Q: A helical phenylalanine near the N terminus marks this site on a DUF2508 domain-containing protein from Clostridiaceae, and the binder is a nanobody.

The target sequence is MNKNRILNILFENVKYTNEQREILDELERAKLEWKIASEYFEQVNEPELIDYAIYKEETAKAKFMHYLSKAKEKDIEIDYKYCLNRFSS

The starting nanobody is QVKLEESGGGLVQAGRSLRLSCAASEHLDSLYSMGWFRQAPGKERESVAVISISISALSYADSVKGRFTISRDNAKKTLYLQMNSLKPEDTAVYYCAAKRRSDLDSASWGQGTQVTVSS

Co-folded model of the target and the binder:
């Protein structure tokens, strides 16, 4: 729906640089992808798809961890207790 | 709209601490973002601390960095603001606000809790 989730979704006056906003957008997308892949794995019931579901979830997690590392490098403060819960989005 | 109820305000001496609580009527994971805002008499409402719910990215106003900490407890459906090293200029009505994932164009606001910091 929105063109820039950080600009339209967080409250006004939140001060992130453009680089930080891009990282946050990718991190949000990666978190959602990870959640979706985790839900797919829990629901897969065809034996020939189990390996696919595992790799799909691991790929999504790796992408999320990559952008989480970028967030740390660019001084984005994160509360990791809830950030690392793949079902919290 | 989500209902939000602030508590924990009061009168304190400068240098002391307060913890504000904001109880939500629904699970926090249904929300996109939450934050604390404040309004001093004769001034516009300003953001104090904001959290994105899904990734828990935190942002603070420059005037409160290092002194205030936003946090949450999902089991209690509650957002917190720990306010340390309070200064008279922190005196304001503090509001909790939230945006739902289903309605990003509007925010729900609490009624506010008064914080007064004396010298």
């Amino acid at each position: 729906m929105n063109k820039n989730r950080i600009l339209n979704i967080l409250f006004e006056n939140v001060k992130y640089t453009n680089e930080q906003r891009e990282i946050l957008d990718e991190l949000e997308r990666a978190k959602l992808e990870w959640k979706i892949a985790s839900e797919y794995f829990e629901q897969v019931n065809e034996p020939e798809l189990i390996d696919y579901a595992i790799y799909k979830e691991e790929t999504a997690k790796a992408k999320f961890m990559h952008y989480l590392s970028k967030a740390k490098e660019k001084d984005i403060e994160i509360d990791y207790k809830y950030c690392l819960n793949r079902f919290s989005s | 709209q989500v209902k939000l109820e602030e508590s924990g305000g009061g009168l304190v001496q400068a240098g002391r601490s307060l913890r504000l609580s904001c109880a939500a009527s629904e699970h926090l994971d249904s929300l996109y973002s939450m934050g604390w805002f404040r309004q001093a008499p004769g001034k516009e409402r300003e953001s104090v601390a904001v959290i994105s719910i899904s990734i828990s990215a935190l942002s603070y106003a420059d005037s409160v960095k290092g002194r205030f900490t936003i946090s949450r407890d999902n089991a209690k459906k509650t957002l917190y603001l720990q306010m340390n090293s309070l200064k008279p200029e922190d005196t304001a009505v503090y509001y909790c606000a939230a945006k739902r994932r289903s309605d990003l164009d509007s925010a729900s606001w609490g009624q506010g809790t008064q914080v007064t910091v004396s010298s």

How do they meet?

A: Every structure and binding outcome here is computed rather than measured. Numbering runs sequentially along each chain, with no antibody scheme. That phenylalanine, target F11, touches binder S33, F37, V50, A97 and K99. The binder's CDR2 lies against the target helix bearing L24, L27 and E28, and makes backbone hydrogen bonds with target loop residues E77 and D79.

Q: I can only afford mutants that improve predicted binding. Does S52R qualify?

A: It qualifies; predicted binding goes up. In CDR2, S52 only grazes target L10 and E28. Arginine packs against target L24 and forms salt bridges with D25 and E28, so its length and positive charge appear to suit this acidic patch. The mutant becomes the current lead.

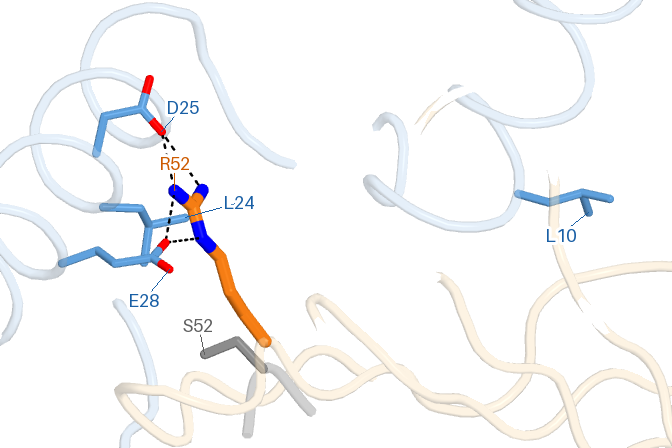
S52R beside target L24, D25 and E28, with the old side chain gray, the new one orange and target residues blue. The close-ups each come from a single predicted structure, whose polar contacts are dashed; only those that persist from model to model count as bonds in the text.

Q: Is R52I+S56T+A57G predicted to enhance affinity, reduce it or leave it alone?

A: It sharply reduces predicted affinity. No reliable pose emerges, so the new contacts are unknown. Isoleucine cannot keep the salt bridges of R52, and the other edits alter CDR2 where S56 bonds to the backbone of target D79. Any of them could contribute.

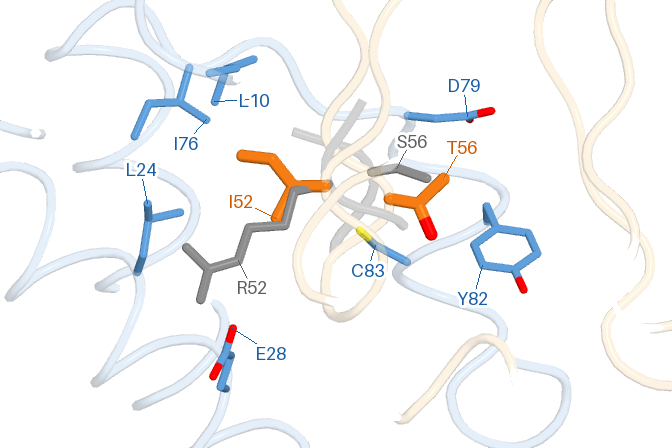
R52I and S56T near target L24, E28 and D79.

Q: What is the computed verdict on S56K+S106R: tighter, looser or the same?

A: Much looser, by prediction, with no dependable placement. Binder S56 sits against target D79, while S106 in CDR3 merely brushes target L7. Both become long and positive, and their effects cannot be separated here.

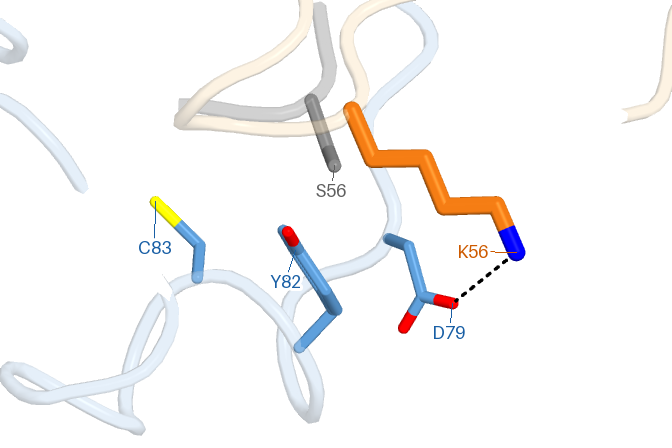
S56K near target D79, Y82 and C83.

Q: Relative to the current lead, would V50I+I55V+S56L be expected to raise or lower binding?

A: It is predicted to lower it a great deal. In the lead, V50 touches target F11, I55 rests on target L24, L27 and E28, and S56 meets target D79. With all three CDR2 residues resized, the pose is too uncertain to show which matters.

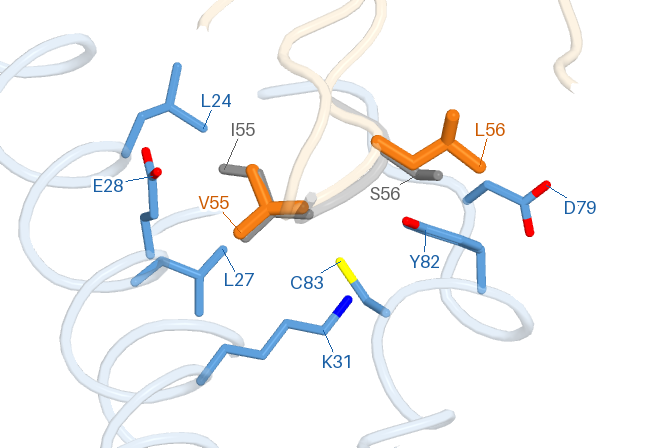
I55V and S56L near target L24, L27, E28 and D79.

Q: After I55T, does modelled binding go down?

A: Yes, predicted binding falls steeply, and no convincing pose remains. Threonine is branched like isoleucine, but smaller and polar. Its hydroxyl probably suits the greasy surface of target L24 and L27 poorly.

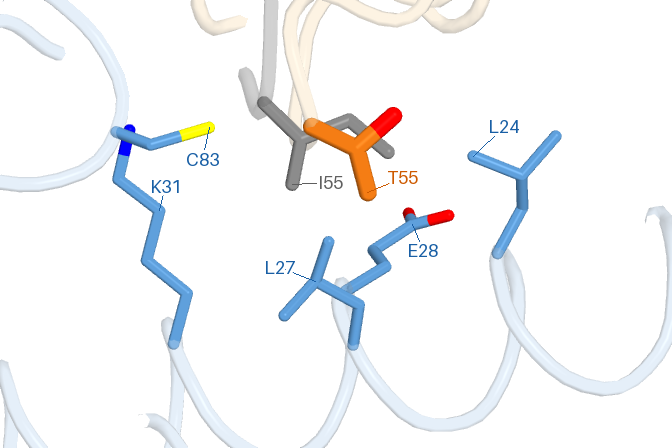
I55T beside target L24, L27 and E28.

Q: Does D29S+I55V earn a place in my budget?

A: It does; computed binding improves, making this the current lead. In CDR1, S29 gives up the aspartate's packing on target S88 and S89 and its hydrogen bond to S89, while framework R72 and N74 gain hydrogen bonds to that tail. V55 keeps target L27 and E28, and binder A57 takes over L24. Neither edit is isolated, but valine is tolerated where similarly sized threonine is not, suggesting that position 55 needs to be nonpolar.

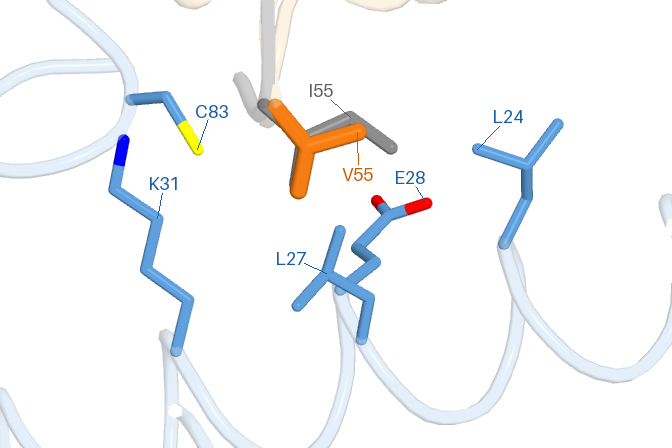
I55V beside target L24, L27 and E28.

Q: How would you categorise M34V+G35I+L58Y?

A: As affinity-reducing in the model. In CDR1, residue 34 still hardly touches target F11, but I35 now packs on target L10 and F11. In CDR2, Y58 keeps its backbone bonds and adds target I78. However, binder F37 loses F11, A57 loses target L24, and N74 loses its bond to target Y82. The added bulk may displace existing contacts.

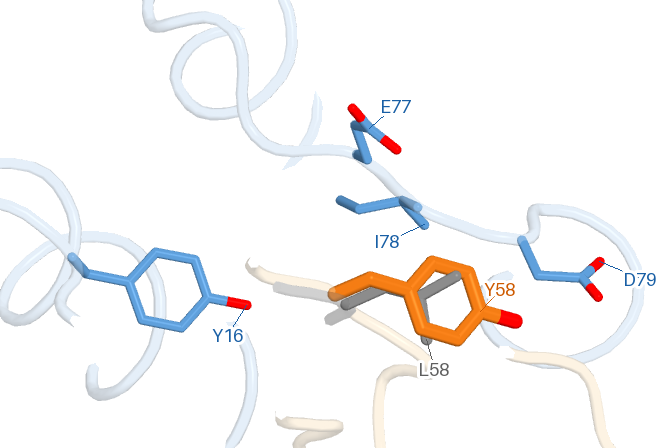
L58Y beside target Y16, E77, I78 and D79.

Q: Is S33K+I53L+K99W predicted to be tighter, looser or the same?

A: Far looser, as modelled. K33 in CDR1 still touches target F11, but W99 in CDR3 finds no stable contact, and binder F37 and A97 lose F11 too. In CDR2, L53 largely leaves target S89. Larger residues may disrupt the seat around F11, though no single edit can be blamed.

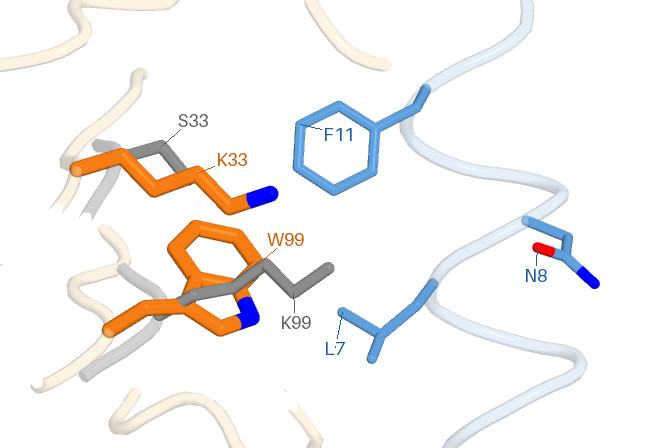
S33K and K99W near target L7, N8 and F11.

Q: Would I53D+L58Y+D105F be expected to raise or lower binding?

A: Lower it heavily, according to the prediction. In the lead, I53 packs on target S89, L58 lies along target E77 and D79, and the backbone of CDR3's D105 bonds to target N8. The mutant has no trustworthy pose, so contacts cannot explain the loss.

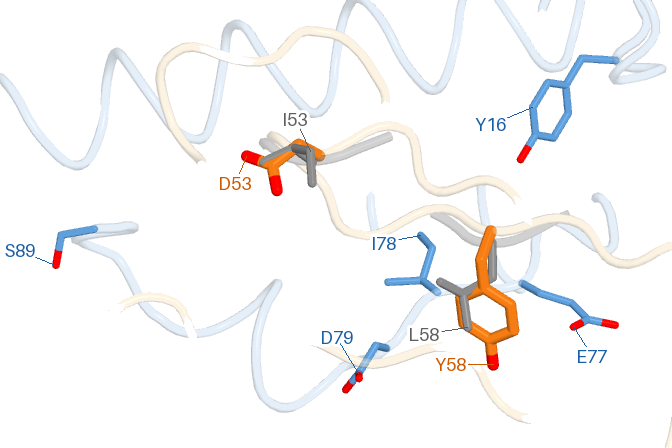
I53D and L58Y near target Y16, E77, D79 and S89.

Q: Does computed binding drop with R52H+S106F+A107I?

A: Yes, it is predicted to drop. Histidine, shorter and mostly uncharged, loses the salt bridges to target D25 and E28. In CDR3, F106 makes no lasting contact, while I107 extends the alanine's contact with target F11 to L7 and N8. That packing seemingly cannot offset the losses.

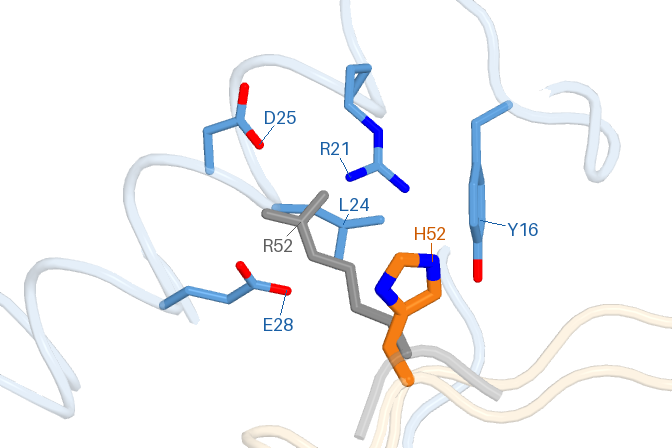
R52H near target R21, L24, D25 and E28.

Q: Does K99I qualify as an improvement?

A: It doesn't; predicted binding is about flat, so the lead stays. Lysine packs against target F11, whereas isoleucine only skims it, and binder A97 loses F11 as well. The lysine's charge seems dispensable, but a nonpolar replacement alone gains nothing.

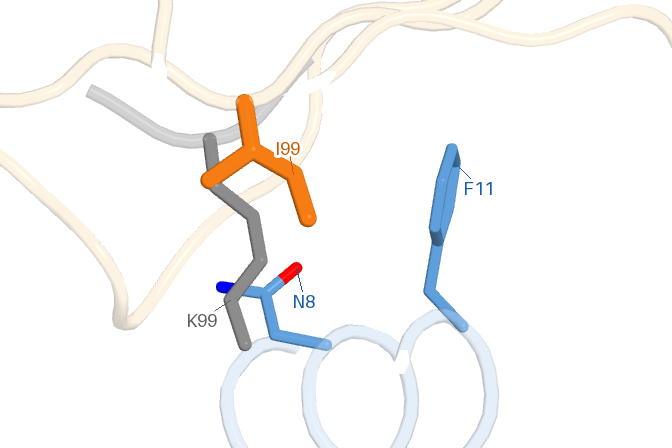
K99I near target N8 and F11.

Q: Which category fits G35F+I53N?

A: Strongly affinity-reducing, by prediction, and without a credible pose. G35 lies close to target F11, where a new ring might not fit, and asparagine replaces the nonpolar side chain resting on target S89. Either could be responsible.

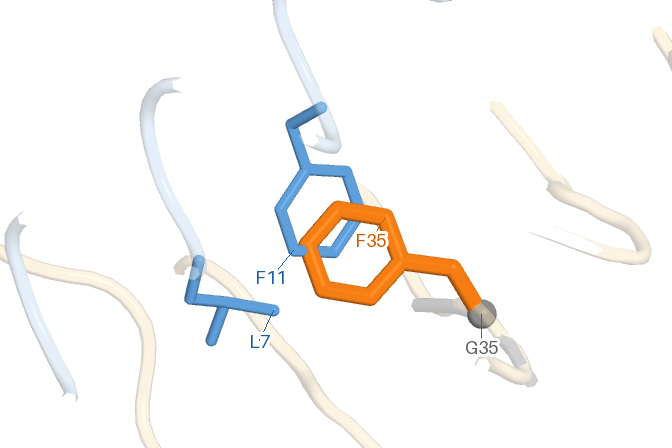
G35F, laid onto the earlier design's pose, near target L7 and F11.

Q: What is your verdict on R52S+L104G?

A: Looser, in the prediction. Restoring serine removes the packing on target L24 and both salt bridges, and binder S54 loses its hydrogen bond to target E28. L104 in CDR3 only grazes target N8 and glycine makes no consistent contact, so losing arginine is the likelier cause.

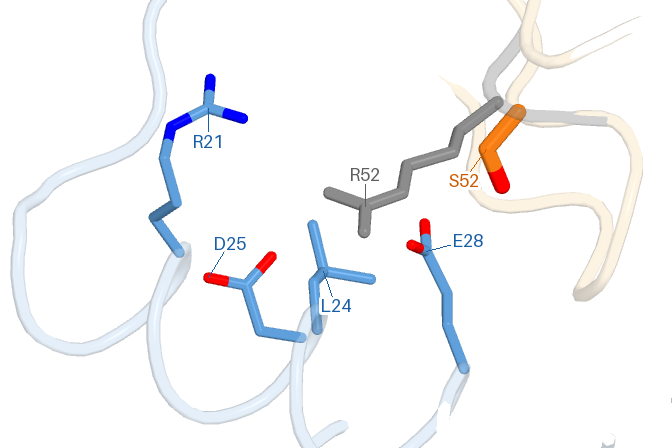
R52S near target L24, D25 and E28.

Q: Would S56K on its own be predicted to raise or lower binding?

A: It is expected to lower it by a wide margin. Lysine keeps the backbone bond to target D79, adds a salt bridge to it and packs on target Y82. Yet binder S33 loses target F11, A57 loses target L24, and N74 loses its bond to Y82. The long side chain may shift the whole fit, which a new salt bridge cannot repay.

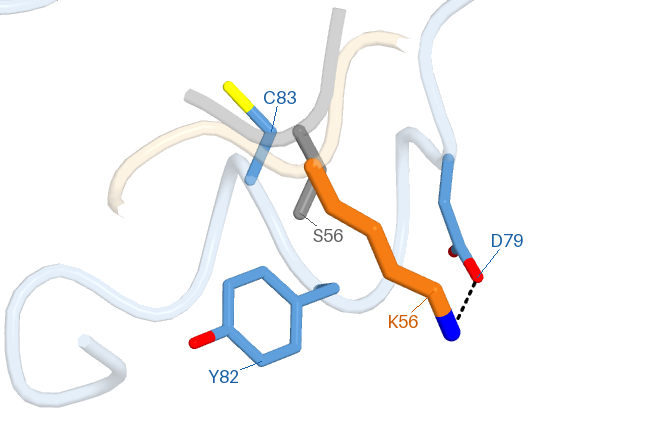
S56K beside target D79, Y82 and C83.

Q: After V55F+L58M+D105E, is modelled binding going down?

A: Yes, far down in the prediction, with no well-defined pose. A ring replaces the valine on target L27 and E28, alongside milder swaps at residues whose backbones bond to target E77 and N8. Crowding at 55 is plausible but unproven.

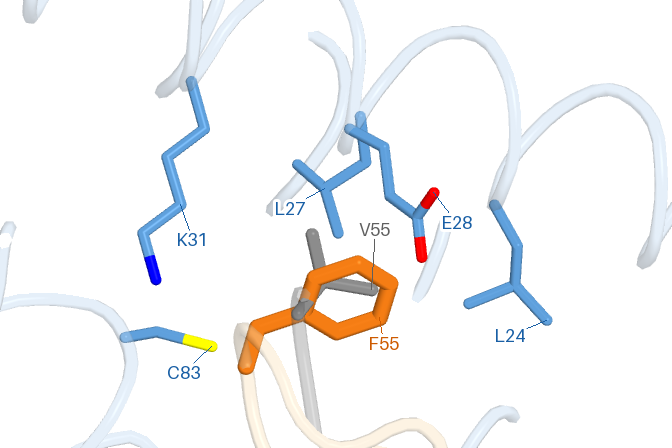
V55F near target L24, L27, E28 and K31.

Q: Is L31I+Y32R+K99I worth funding?

A: It is; predicted binding rises, and this becomes the current lead. In CDR1, residue 31 has no regular target contact before or after. Y32 only brushes target E28, whereas R32 packs on target L7 and forms a salt bridge with E12, which binder R52 now reaches too. I99 packs on target I6, L7 and F11, though binder L58 loses its bond to target Y16. Since K99I alone is neutral, the gain probably needs the CDR1 changes, perhaps working with it.

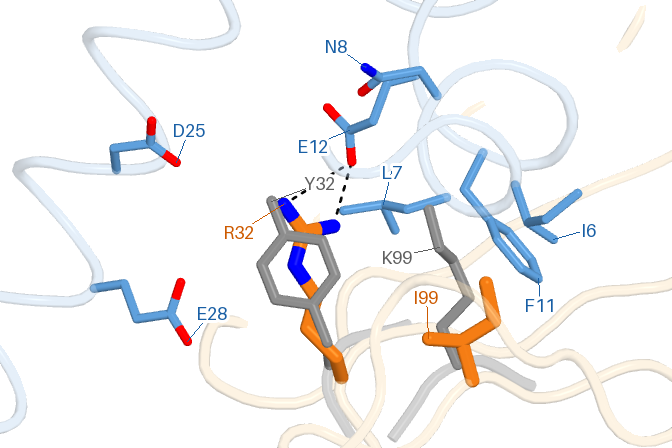
Y32R and K99I near target I6, L7, F11 and E12.

Q: Is V55Y predicted to be affinity-enhancing, affinity-reducing or neutral?

A: Markedly affinity-reducing, as computed. Tyrosine keeps target L27 and E28, adds L24 and F64, and hydrogen-bonds to the L24 backbone. But binder A57 loses L24, and I99 and L104 lose target I6 and N4, respectively. The ring may be too large to fit without unsettling distant contacts.

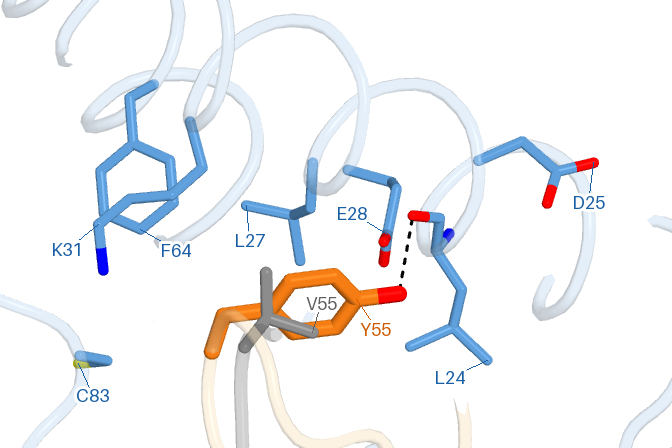
V55Y beside target L24, L27, E28 and F64.

Q: Is L104P+D105T expected to bind tighter, looser or the same?

A: Looser, the model suggests. In the current lead, L104 packs on target N4 and L7 and shares a backbone bond with L7, while D105 bonds to the backbone of target R5 and I6. Both replacements barely reach the target. Proline has no backbone NH and threonine lacks the carboxylate, so either could loosen this CDR3 hold.

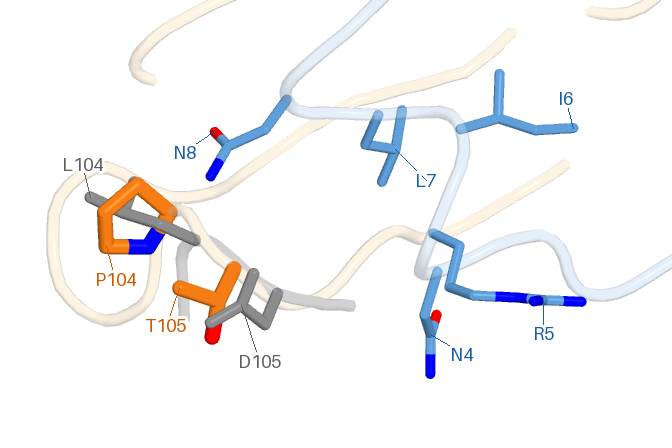
L104P and D105T near target N4, R5, I6 and L7.

Q: Which design is best overall?

A: The one carrying D29S+L31I+Y32R+S52R+I55V+K99I. It is predicted to bind far better than the start, with a confidently modelled interface.

Its sequence is QVKLEESGGGLVQAGRSLRLSCAASEHLSSIRSMGWFRQAPGKERESVAVIRISVSALSYADSVKGRFTISRDNAKKTLYLQMNSLKPEDTAVYYCAAIRRSDLDSASWGQGTQVTVSS

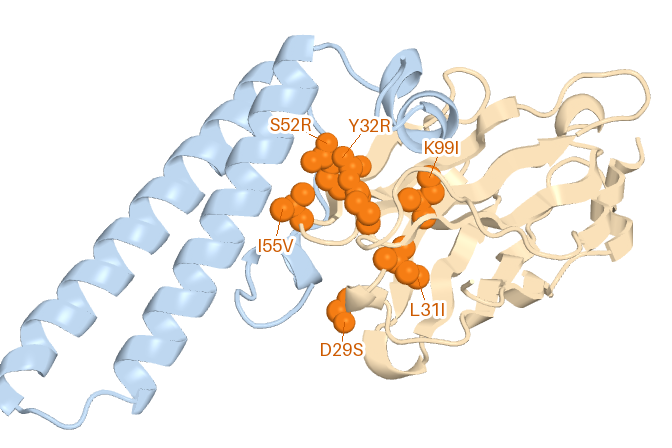
The final complex, with the target pale blue, the binder pale orange and side chains that differ from the start as orange spheres.

Q: What does this target want from a binder?

A: The predictions favor a long positive side chain at binder 52, facing target E12, D25 and E28. Arginine there is the best-supported gain, and R32, whose benefit is not isolated, adds another link to E12. They favor a compact nonpolar residue at 55 against target L27, and a small serine at 56, where CDR2 bonds to the target's backbone at D79.

Around target F11, they favor keeping binder S33, G35, F37 and V50, with I99 also covering target I6 and L7. Binder L104 and D105 hold the target's N-terminal end, while framework R72 and N74 hold target Y82 and the tail.

The predictions argue against shortening R52, placing threonine or tyrosine at 55, or putting lysine at 56. Extra bulk around F11 also looks risky, though it appears only in combined edits. A new contact is of little use when the surrounding ones are lost to make it.